The target was a putative oxidoreductase from Secundilactobacillus collinoides DSM 20515 = JCM 1123.

Target sequence: MPTAPLVEGRRDEWQQMLDINIMGVLNGISAVLPLMAEQKFGHIISTDSVAGHVVYPDSAVYCGTKFAVRAIMEGLRQEQRKNNIKSTIISPGAVLTELYKTISDSKIAEEVHQAQVERGLRSEDIAMAVVFAIDTPDRMSVSEMIVRPTTQSI

Starting minibinder: RVVKLIMVITVLLKNGEILTFEVDLDVEVDDDDDEYEFTEREVVLVDDDGDEVATVRLMVVKSKKGKAGAFVIGYDDNVLGVNSIPVNRRN

The two are predicted to dock like this:
Amino acid sequence: MPTAPLVEGRRDEWQQMLDINIMGVLNGISAVLPLMAEQKFGHIISTDSVAGHVVYPDSAVYCGTKFAVRAIMEGLRQEQRKNNIKSTIISPGAVLTELYKTISDSKIAEEVHQAQVERGLRSEDIAMAVVFAIDTPDRMSVSEMIVRPTTQSI
Amino acid sequence: RVVKLIMVITVLLKNGEILTFEVDLDVEVDDDDDEYEFTEREVVLVDDDGDEVATVRLMVVKSKKGKAGAFVIGYDDNVLGVNSIPVNRRN
Repeated sequence: MPTAPLVEGRRDEWQQMLDINIMGVLNGISAVLPLMAEQKFGHIISTDSVAGHVVYPDSAVYCGTKFAVRAIMEGLRQEQRKNNIKSTIISPGAVLTELYKTISDSKIAEEVHQAQVERGLRSEDIAMAVVFAIDTPDRMSVSEMIVRPTTQSI
Repeated sequence: RVVKLIMVITVLLKNGEILTFEVDLDVEVDDDDDEYEFTEREVVLVDDDGDEVATVRLMVVKSKKGKAGAFVIGYDDNVLGVNSIPVNRRN
């Protein structure tokens, strides 16, 4: 995730975030939704972020893409309510991942890694939320779960 | 029995390309199992020419009610970003 103040005008990075985070969700929906609507069954789960609920400094566009996903998924829920299609958003806070390896500044990458080790959720924690959402009876949909490390400030 | 999942995975590569892959997963589930099961799998993403583009790691979850899901937990150095939509298919 690139971070920068908006005044720097990094339009190519903005476009990449739009393409991966928003169009990525739409690509997934377009690939599967016609089949699900025909068969009257499905469950679409999107991993979003706490950044879809709060805005962090220097992350305005990234957070904007995560807010957009919530809106798109709510529209999906409303349109498909009679087709036995569930939609769920999982919005995690800080998670221990390998994403720090994509940060070019090695000092920043190591600082991110250490914060995740100390305070981040594990993949197994997210898996618990996913399994809860998929185990619901047909009459019950989990629309969104926000899952934070207990000590995370925002 | 086998639960069939489709994951639609969109990747941003280091070279700036954005590619989307449909990944079919067959997940064996036991209807009598009363425990959740979480396992990791690696998936190699291959383009239309047969060239390996990237490797992603998935967490695959099995529920007590014979359902399954998956989500991305990691990817190799050729990838700068990932979005995925895990989708349950009809039993």

All structures were computed rather than measured, as was every verdict on whether a change strengthened, weakened or maintained binding.

The first step combined I73A, L80F and R90M, and was predicted to be tolerated. On the binder's fifth strand, Ala73 gave up most of isoleucine's contact with the target's Ser123. The larger Phe80, on the sixth strand, settled against the target's Thr102, and Met90, in the tail, found the target's Leu35. Small losses and gains may have cancelled, and the starting design was kept.

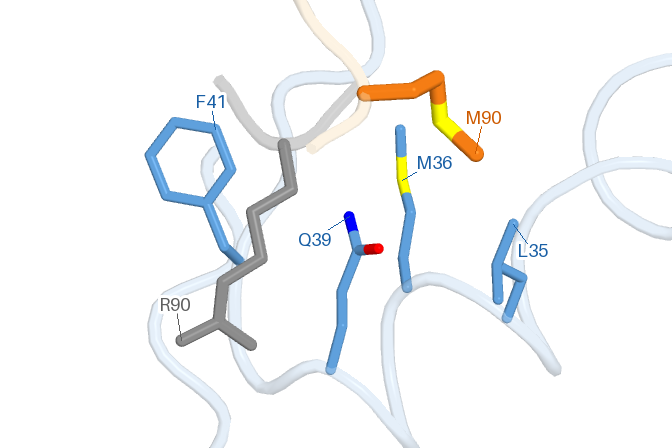
R90M is shown near the target's Leu35, Met36, Gln39 and Phe41, with the old side chain gray, the new one orange and target residues blue. The close-ups each come from a single predicted structure, whose polar contacts are dashed; the text goes by what most predictions agree on, which may be fewer bonds.

L12I, A68V and R90K were together predicted to be harmless. On the binder's first strand, Ile12 kept leucine's contact with the target's Gln16 and added Ile20. Val68, like alanine, only brushed the target's Ile134, while Lys90 lay against the target's Phe41. These conservative changes brought no clear benefit and were not retained.

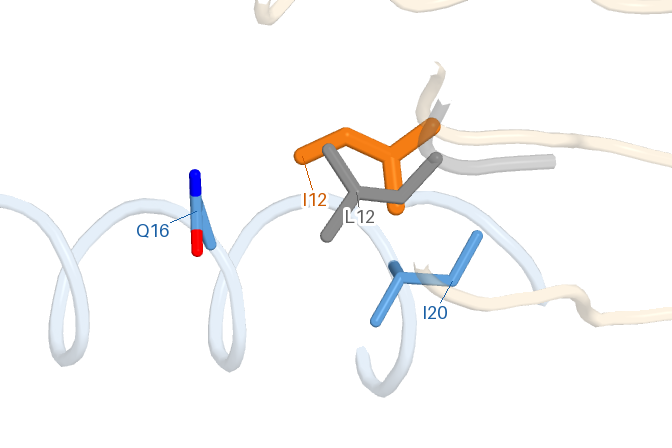
L12I is shown with the target's Gln16 and Ile20.

With F71M and R89K, the binder was predicted to bind worse. Its fifth-strand Phe71 had rested on Ile126, Ala127 and Val130, a nonpolar patch on a target helix, and methionine no longer reached Val130. Lys89 also lost arginine's faint contacts. A flexible chain plausibly covered the patch less well than a broad ring, and the pair was dropped.

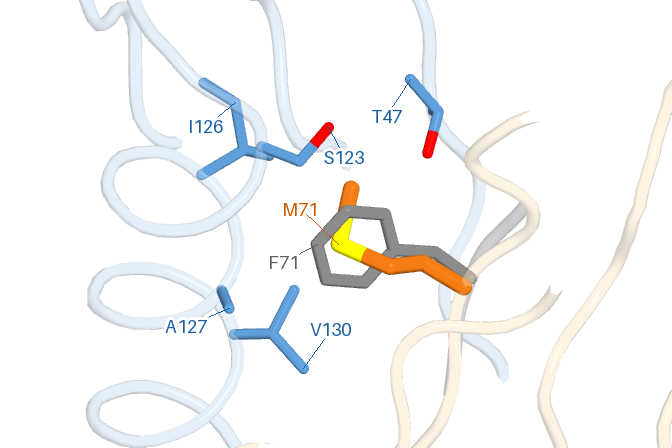
F71M is shown with the target's Ser123, Ile126, Ala127 and Val130.

The next step, A68R with F71I, was predicted to be damaging and was set aside. The binder's Arg68 stayed at the margin of the target's Ile134. Ile71, like methionine, held the target's Ile126 and Ala127 but missed Val130, suggesting that shape mattered here as well as hydrophobicity.

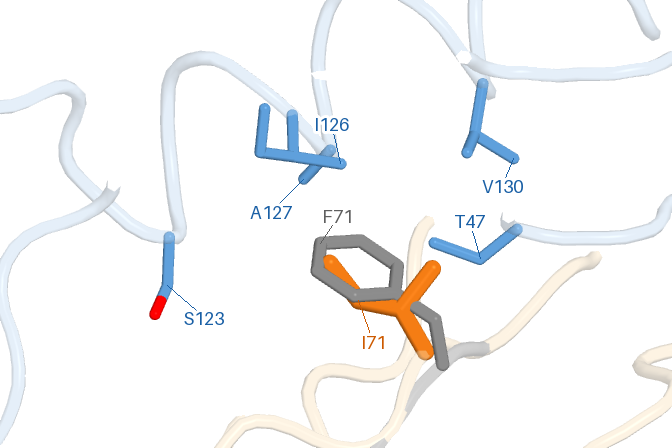
F71I is shown beside the target's Ile126, Ala127 and Val130.

Changing L12F, Y75K and R90K together was predicted to destabilize the complex. The binder's Phe12 reached the target's Ile20, but the binder's Asn83 lost contact with that same residue. On the fifth strand, Tyr75 had leaned on the target's Leu99, whereas lysine found no lasting partner. Either the bulkier residue 12 or the missing ring at 75 could have been responsible, and nothing was kept.

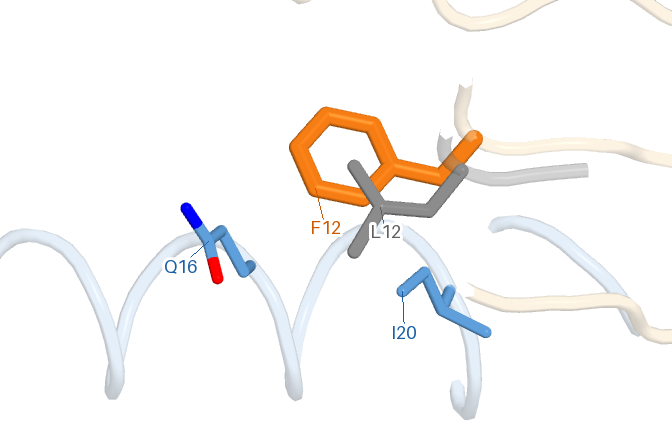
L12F is shown with the target's Gln16 and Ile20.

L12M, F71Y and L80Y were predicted to be very harmful and were discarded. The binder's Met12 added contact with the target's Ile20, and Tyr80 only skimmed the surface. Tyr71 preserved phenylalanine's packing and formed hydrogen bonds to the target's backbone at Ser123 and Ala127. Nothing in these contacts explained so large a loss.

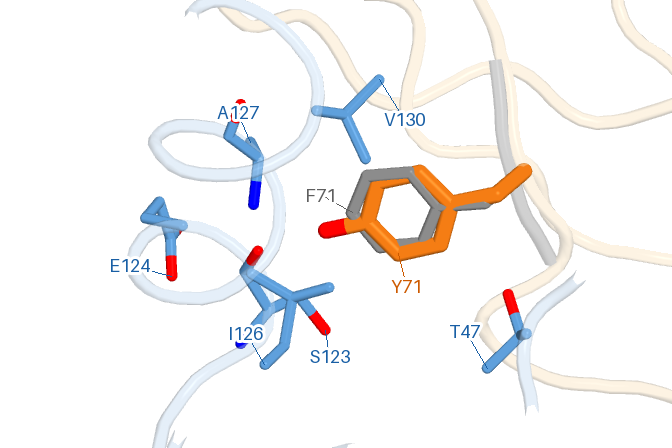
F71Y is shown with the target's Ser123, Ile126, Ala127 and Val130.

For R57E with N88M, the prediction was that the pair would be tolerated. Reversing the charge at 57, on the binder's fourth strand, removed a salt bridge to the target's Glu98. On the sixth strand, Met88 replaced asparagine's glancing contacts with packing on the target's Phe41 and His43 and a backbone hydrogen bond to His43. The salt bridge was either dispensable or compensated for, and the starting design remained.

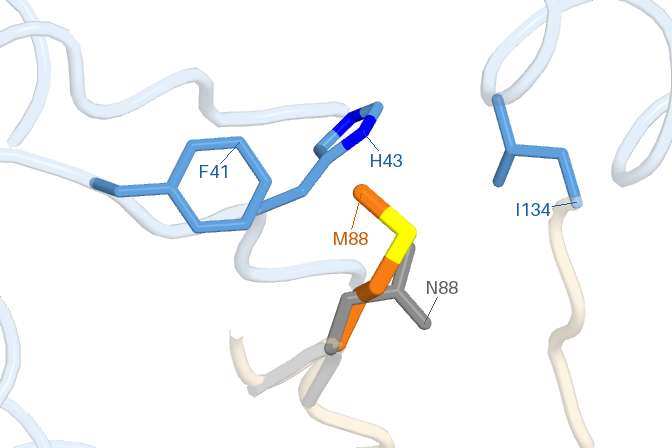
N88M is shown with the target's Phe41, His43 and Ile134.

The binder was predicted to bind far worse with T10Y, E22W and F71Y. On its first strand, Tyr10 traded threonine's contact with the target's Ile20 for Asn27, and the binder's Thr20 lost its hydrogen bond to Asn27. Second-strand Trp22 covered the target's Ala31 and Val32, which glutamate had hardly reached. Tyr71 again bonded to the target's backbone at Ser123 and Ala127. Its recurrence made it a suspect, although the other large rings could have caused crowding. All were dropped.

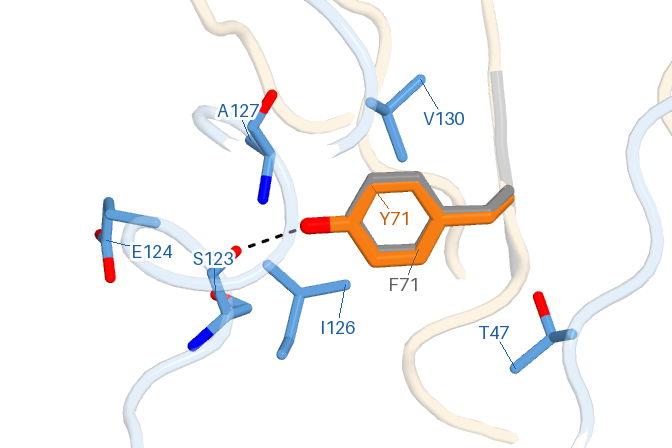
F71Y is shown next to the target's Ser123, Ile126, Ala127 and Val130.

F71Q, V82F and R89D came next and were predicted to be harmful. Of the target's nonpolar patch, the binder's Gln71 retained only Ile126, while Phe82 and Asp89 stayed as peripheral as the residues they replaced. A polar amide was probably a poor cover for that surface, and the changes were not kept.

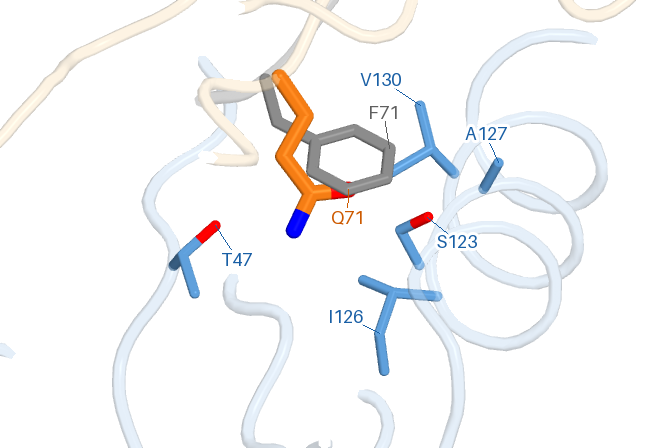
F71Q is shown with the target's Ile126, Ala127 and Val130.

V61M with P86W was predicted to be harmless. On the binder's fourth strand, Met61 extended valine's reach from the target's Ala127 to Val130 and Val131. On the sixth, Trp86 kept proline's contact with the target's Ile45 and added Val130 and Ile134. The binder's Phe71 lost Val130, however, so the larger residues may mainly have redistributed the packing. Neither was carried forward.

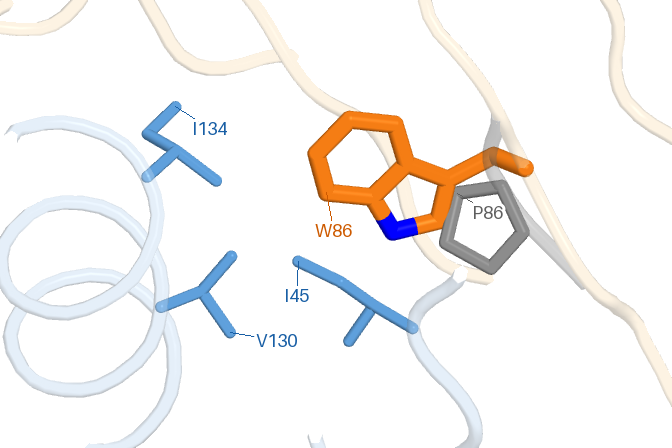
P86W is shown with the target's Ile45, Val130 and Ile134.

The pairing of I18V and R90N was predicted to be tolerated. On the binder's second strand, valine lay against the target's Asp19 as isoleucine had, and Asn90 merely grazed the target's Phe41. Neither position seemed to need the longer side chain, and the starting design stayed in place.

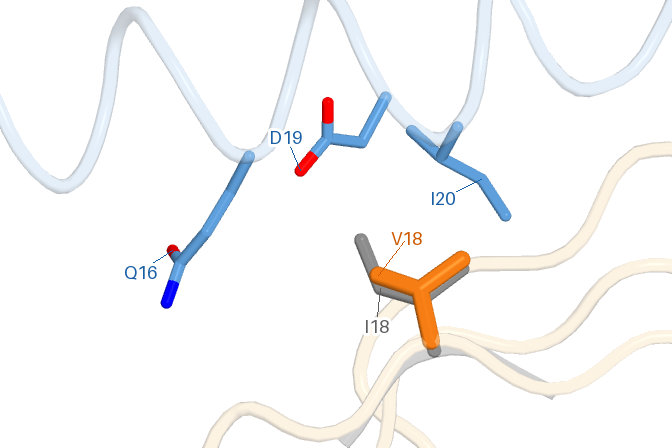
I18V is shown with the target's Gln16, Asp19 and Ile20.

Together, I6V, L12F and R57I were predicted to destabilize the complex and were discarded. First-strand Val6 lost isoleucine's light touch on the target's Val32, and Ile57 could not pair with the target's Glu98. The binder's Phe12 again contacted the target's Gln16 and Ile20. Since the salt bridge had been lost before without a net penalty, suspicion leaned toward the phenylalanine, though it was never tested alone.

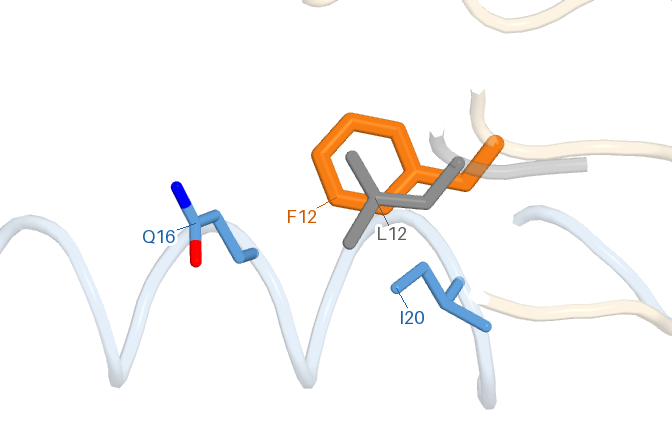
L12F is shown beside the target's Gln16 and Ile20.

Y36N and P86V were predicted to be advantageous. In a binder loop, Asn36 kept tyrosine's contact with the target's Val131 but gave up its hydrogen bond to Asp135. Val86 formed a backbone hydrogen bond with Ile45, on a target strand. Proline has no backbone NH to donate, so replacing it plausibly let the strands pair better. Tryptophan had not formed this bond, so removing proline was apparently not enough by itself. Both changes entered the best design so far, their contributions unseparated.

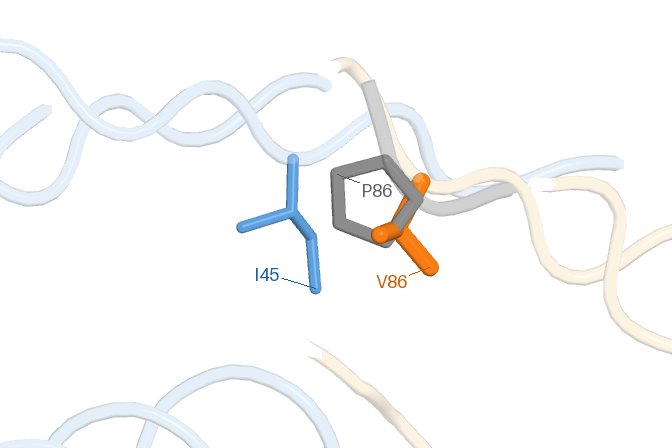
P86V is shown with the target's Ile45.

On this new background, F71Y, I73L and V82A were predicted to be tolerated. The binder's Leu73 and Ala82 remained marginal. Tyr71 covered the same target patch as phenylalanine and hydrogen-bonded to the backbone of Ser123, this time without the bond to Ala127. Tyrosine was therefore not always costly, and its effect may have depended on its placement or the accompanying changes. The set was not adopted.

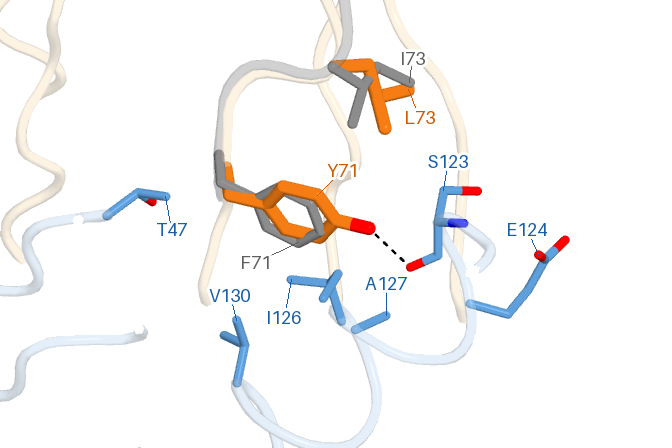
F71Y and I73L are shown with the target's Ser123, Ile126, Ala127 and Val130.

A design carrying R57D, N83L and I85F was predicted to bind worse than the best design so far. Asp57 lost the salt bridge to the target's Glu98. On the binder's sixth strand, Leu83 could not make asparagine's hydrogen bond to the target's Val25 backbone. Phe85 left the target's Val25 and spread onto Ile29, Val32, Ile44 and Ser46, while the binder's Asn88 lost its backbone pairing with the target's His43. The ring may have pushed the strand out of position, and the changes were dropped.

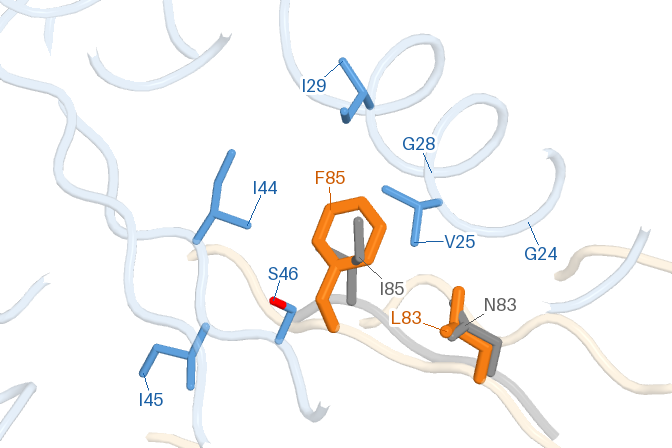
I85F and N83L are shown with the target's Gly24, Val25, Gly28, Ile29, Ile44 and Ser46.

The combination of I18V, G81A and V87A was predicted to be helpful. The binder's Val18 still met the target's Asp19. On the sixth strand, Ala81 reached the target's Met1, which glycine had not, and Ala87 preserved valine's contacts with the target's Val32, Met36 and Ile44. The neighboring Asn88 gained a further hydrogen bond to the target's His43 backbone, perhaps because the smaller residue let the strand sit closer. I18V had earlier appeared in a neutral step, hinting that the alanines mattered more. All three were carried forward.

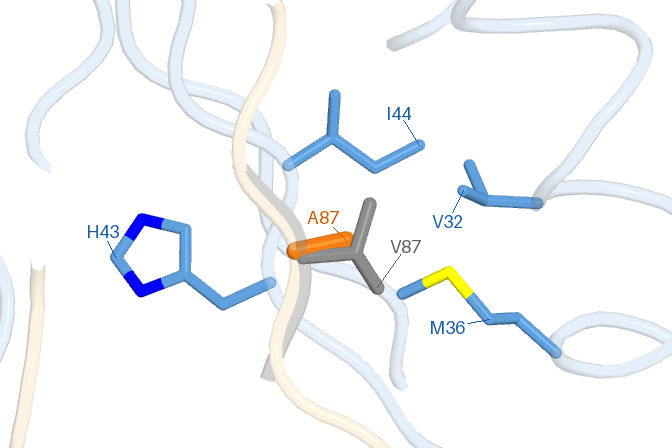
V87A is shown with the target's Val32, Met36, His43 and Ile44.

M59L with R89N was predicted to be harmless. On the binder's fourth strand, leucine took over methionine's contact with the target's Ser123, and Asn89 stayed on the fringe of the target's Gln39 and Phe41. Some packing by the binder's Phe38 and Ala87 disappeared without a clear penalty, and the best design so far was unchanged.

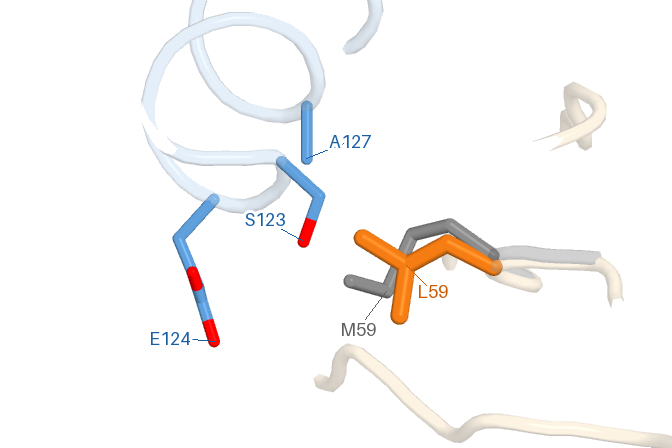
M59L is shown with the target's Ser123, Glu124 and Ala127.

N36M, N88S and R90L were predicted to be tolerated. The binder's Met36 kept the contact with the target's Val131, while Leu90 lost arginine's contact with the target's Phe41. Ser88 gave up asparagine's additional hydrogen bond to the target's His43 but preserved the backbone pairing, suggesting that the pairing mattered more. These changes were not retained.

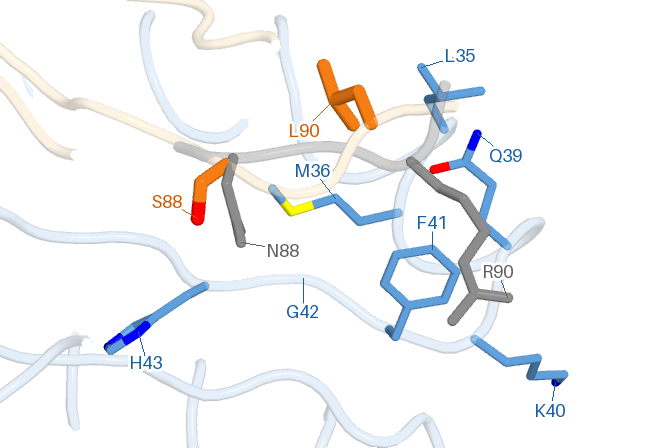
N88S and R90L are shown with the target's Gln39, Phe41, Gly42 and His43.

The best design overall carried I18V, Y36N, G81A, P86V and V87A. It had a confidently modelled interface and was predicted to bind far better than the start.

Final sequence: RVVKLIMVITVLLKNGEVLTFEVDLDVEVDDDDDENEFTEREVVLVDDDGDEVATVRLMVVKSKKGKAGAFVIGYDDNVLAVNSIVANRRN

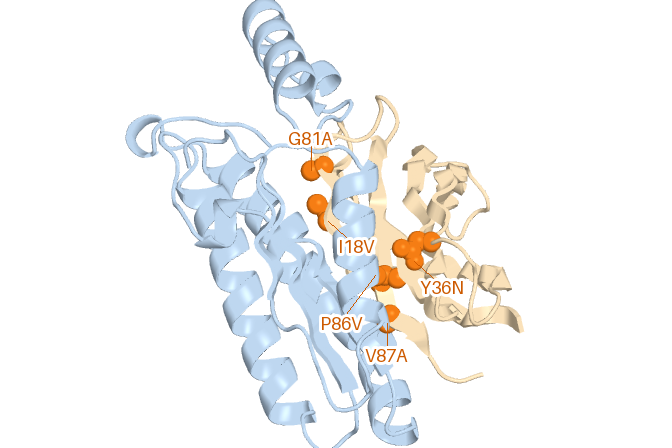
The whole final complex is shown with the target pale blue, the binder pale orange and the side chains that differ from the start as orange spheres.

The predictions favored a binder whose sixth strand paired with the target's strand, through backbone hydrogen bonds from binder positions 86 and 88 to Ile45 and His43. Compact side chains suited this stretch: valine at 86, alanine at 81 and 87, and the original Asn83 and Ile85. They also favored phenylalanine at binder position 71, over the target's Ile126, Ala127 and Val130. The binder's Phe38 covered the same helix, and its Val8, Thr10 and Leu12 lay along the target's Gln16 to Gly28, though most of these were tested little or not at all.

Because changes came in groups, the cautions were inferences. The predictions argued against proline at binder position 86, nonaromatic residues at 71, and large rings at 10, 12 or 85, while tyrosine at 71 was risky and offered no clear gain. Binder position 90 accepted varied side chains, and the salt bridge to the target's Glu98 did not appear essential. Overall, close backbone pairing and well-fitted nonpolar side chains were favored over added bulk.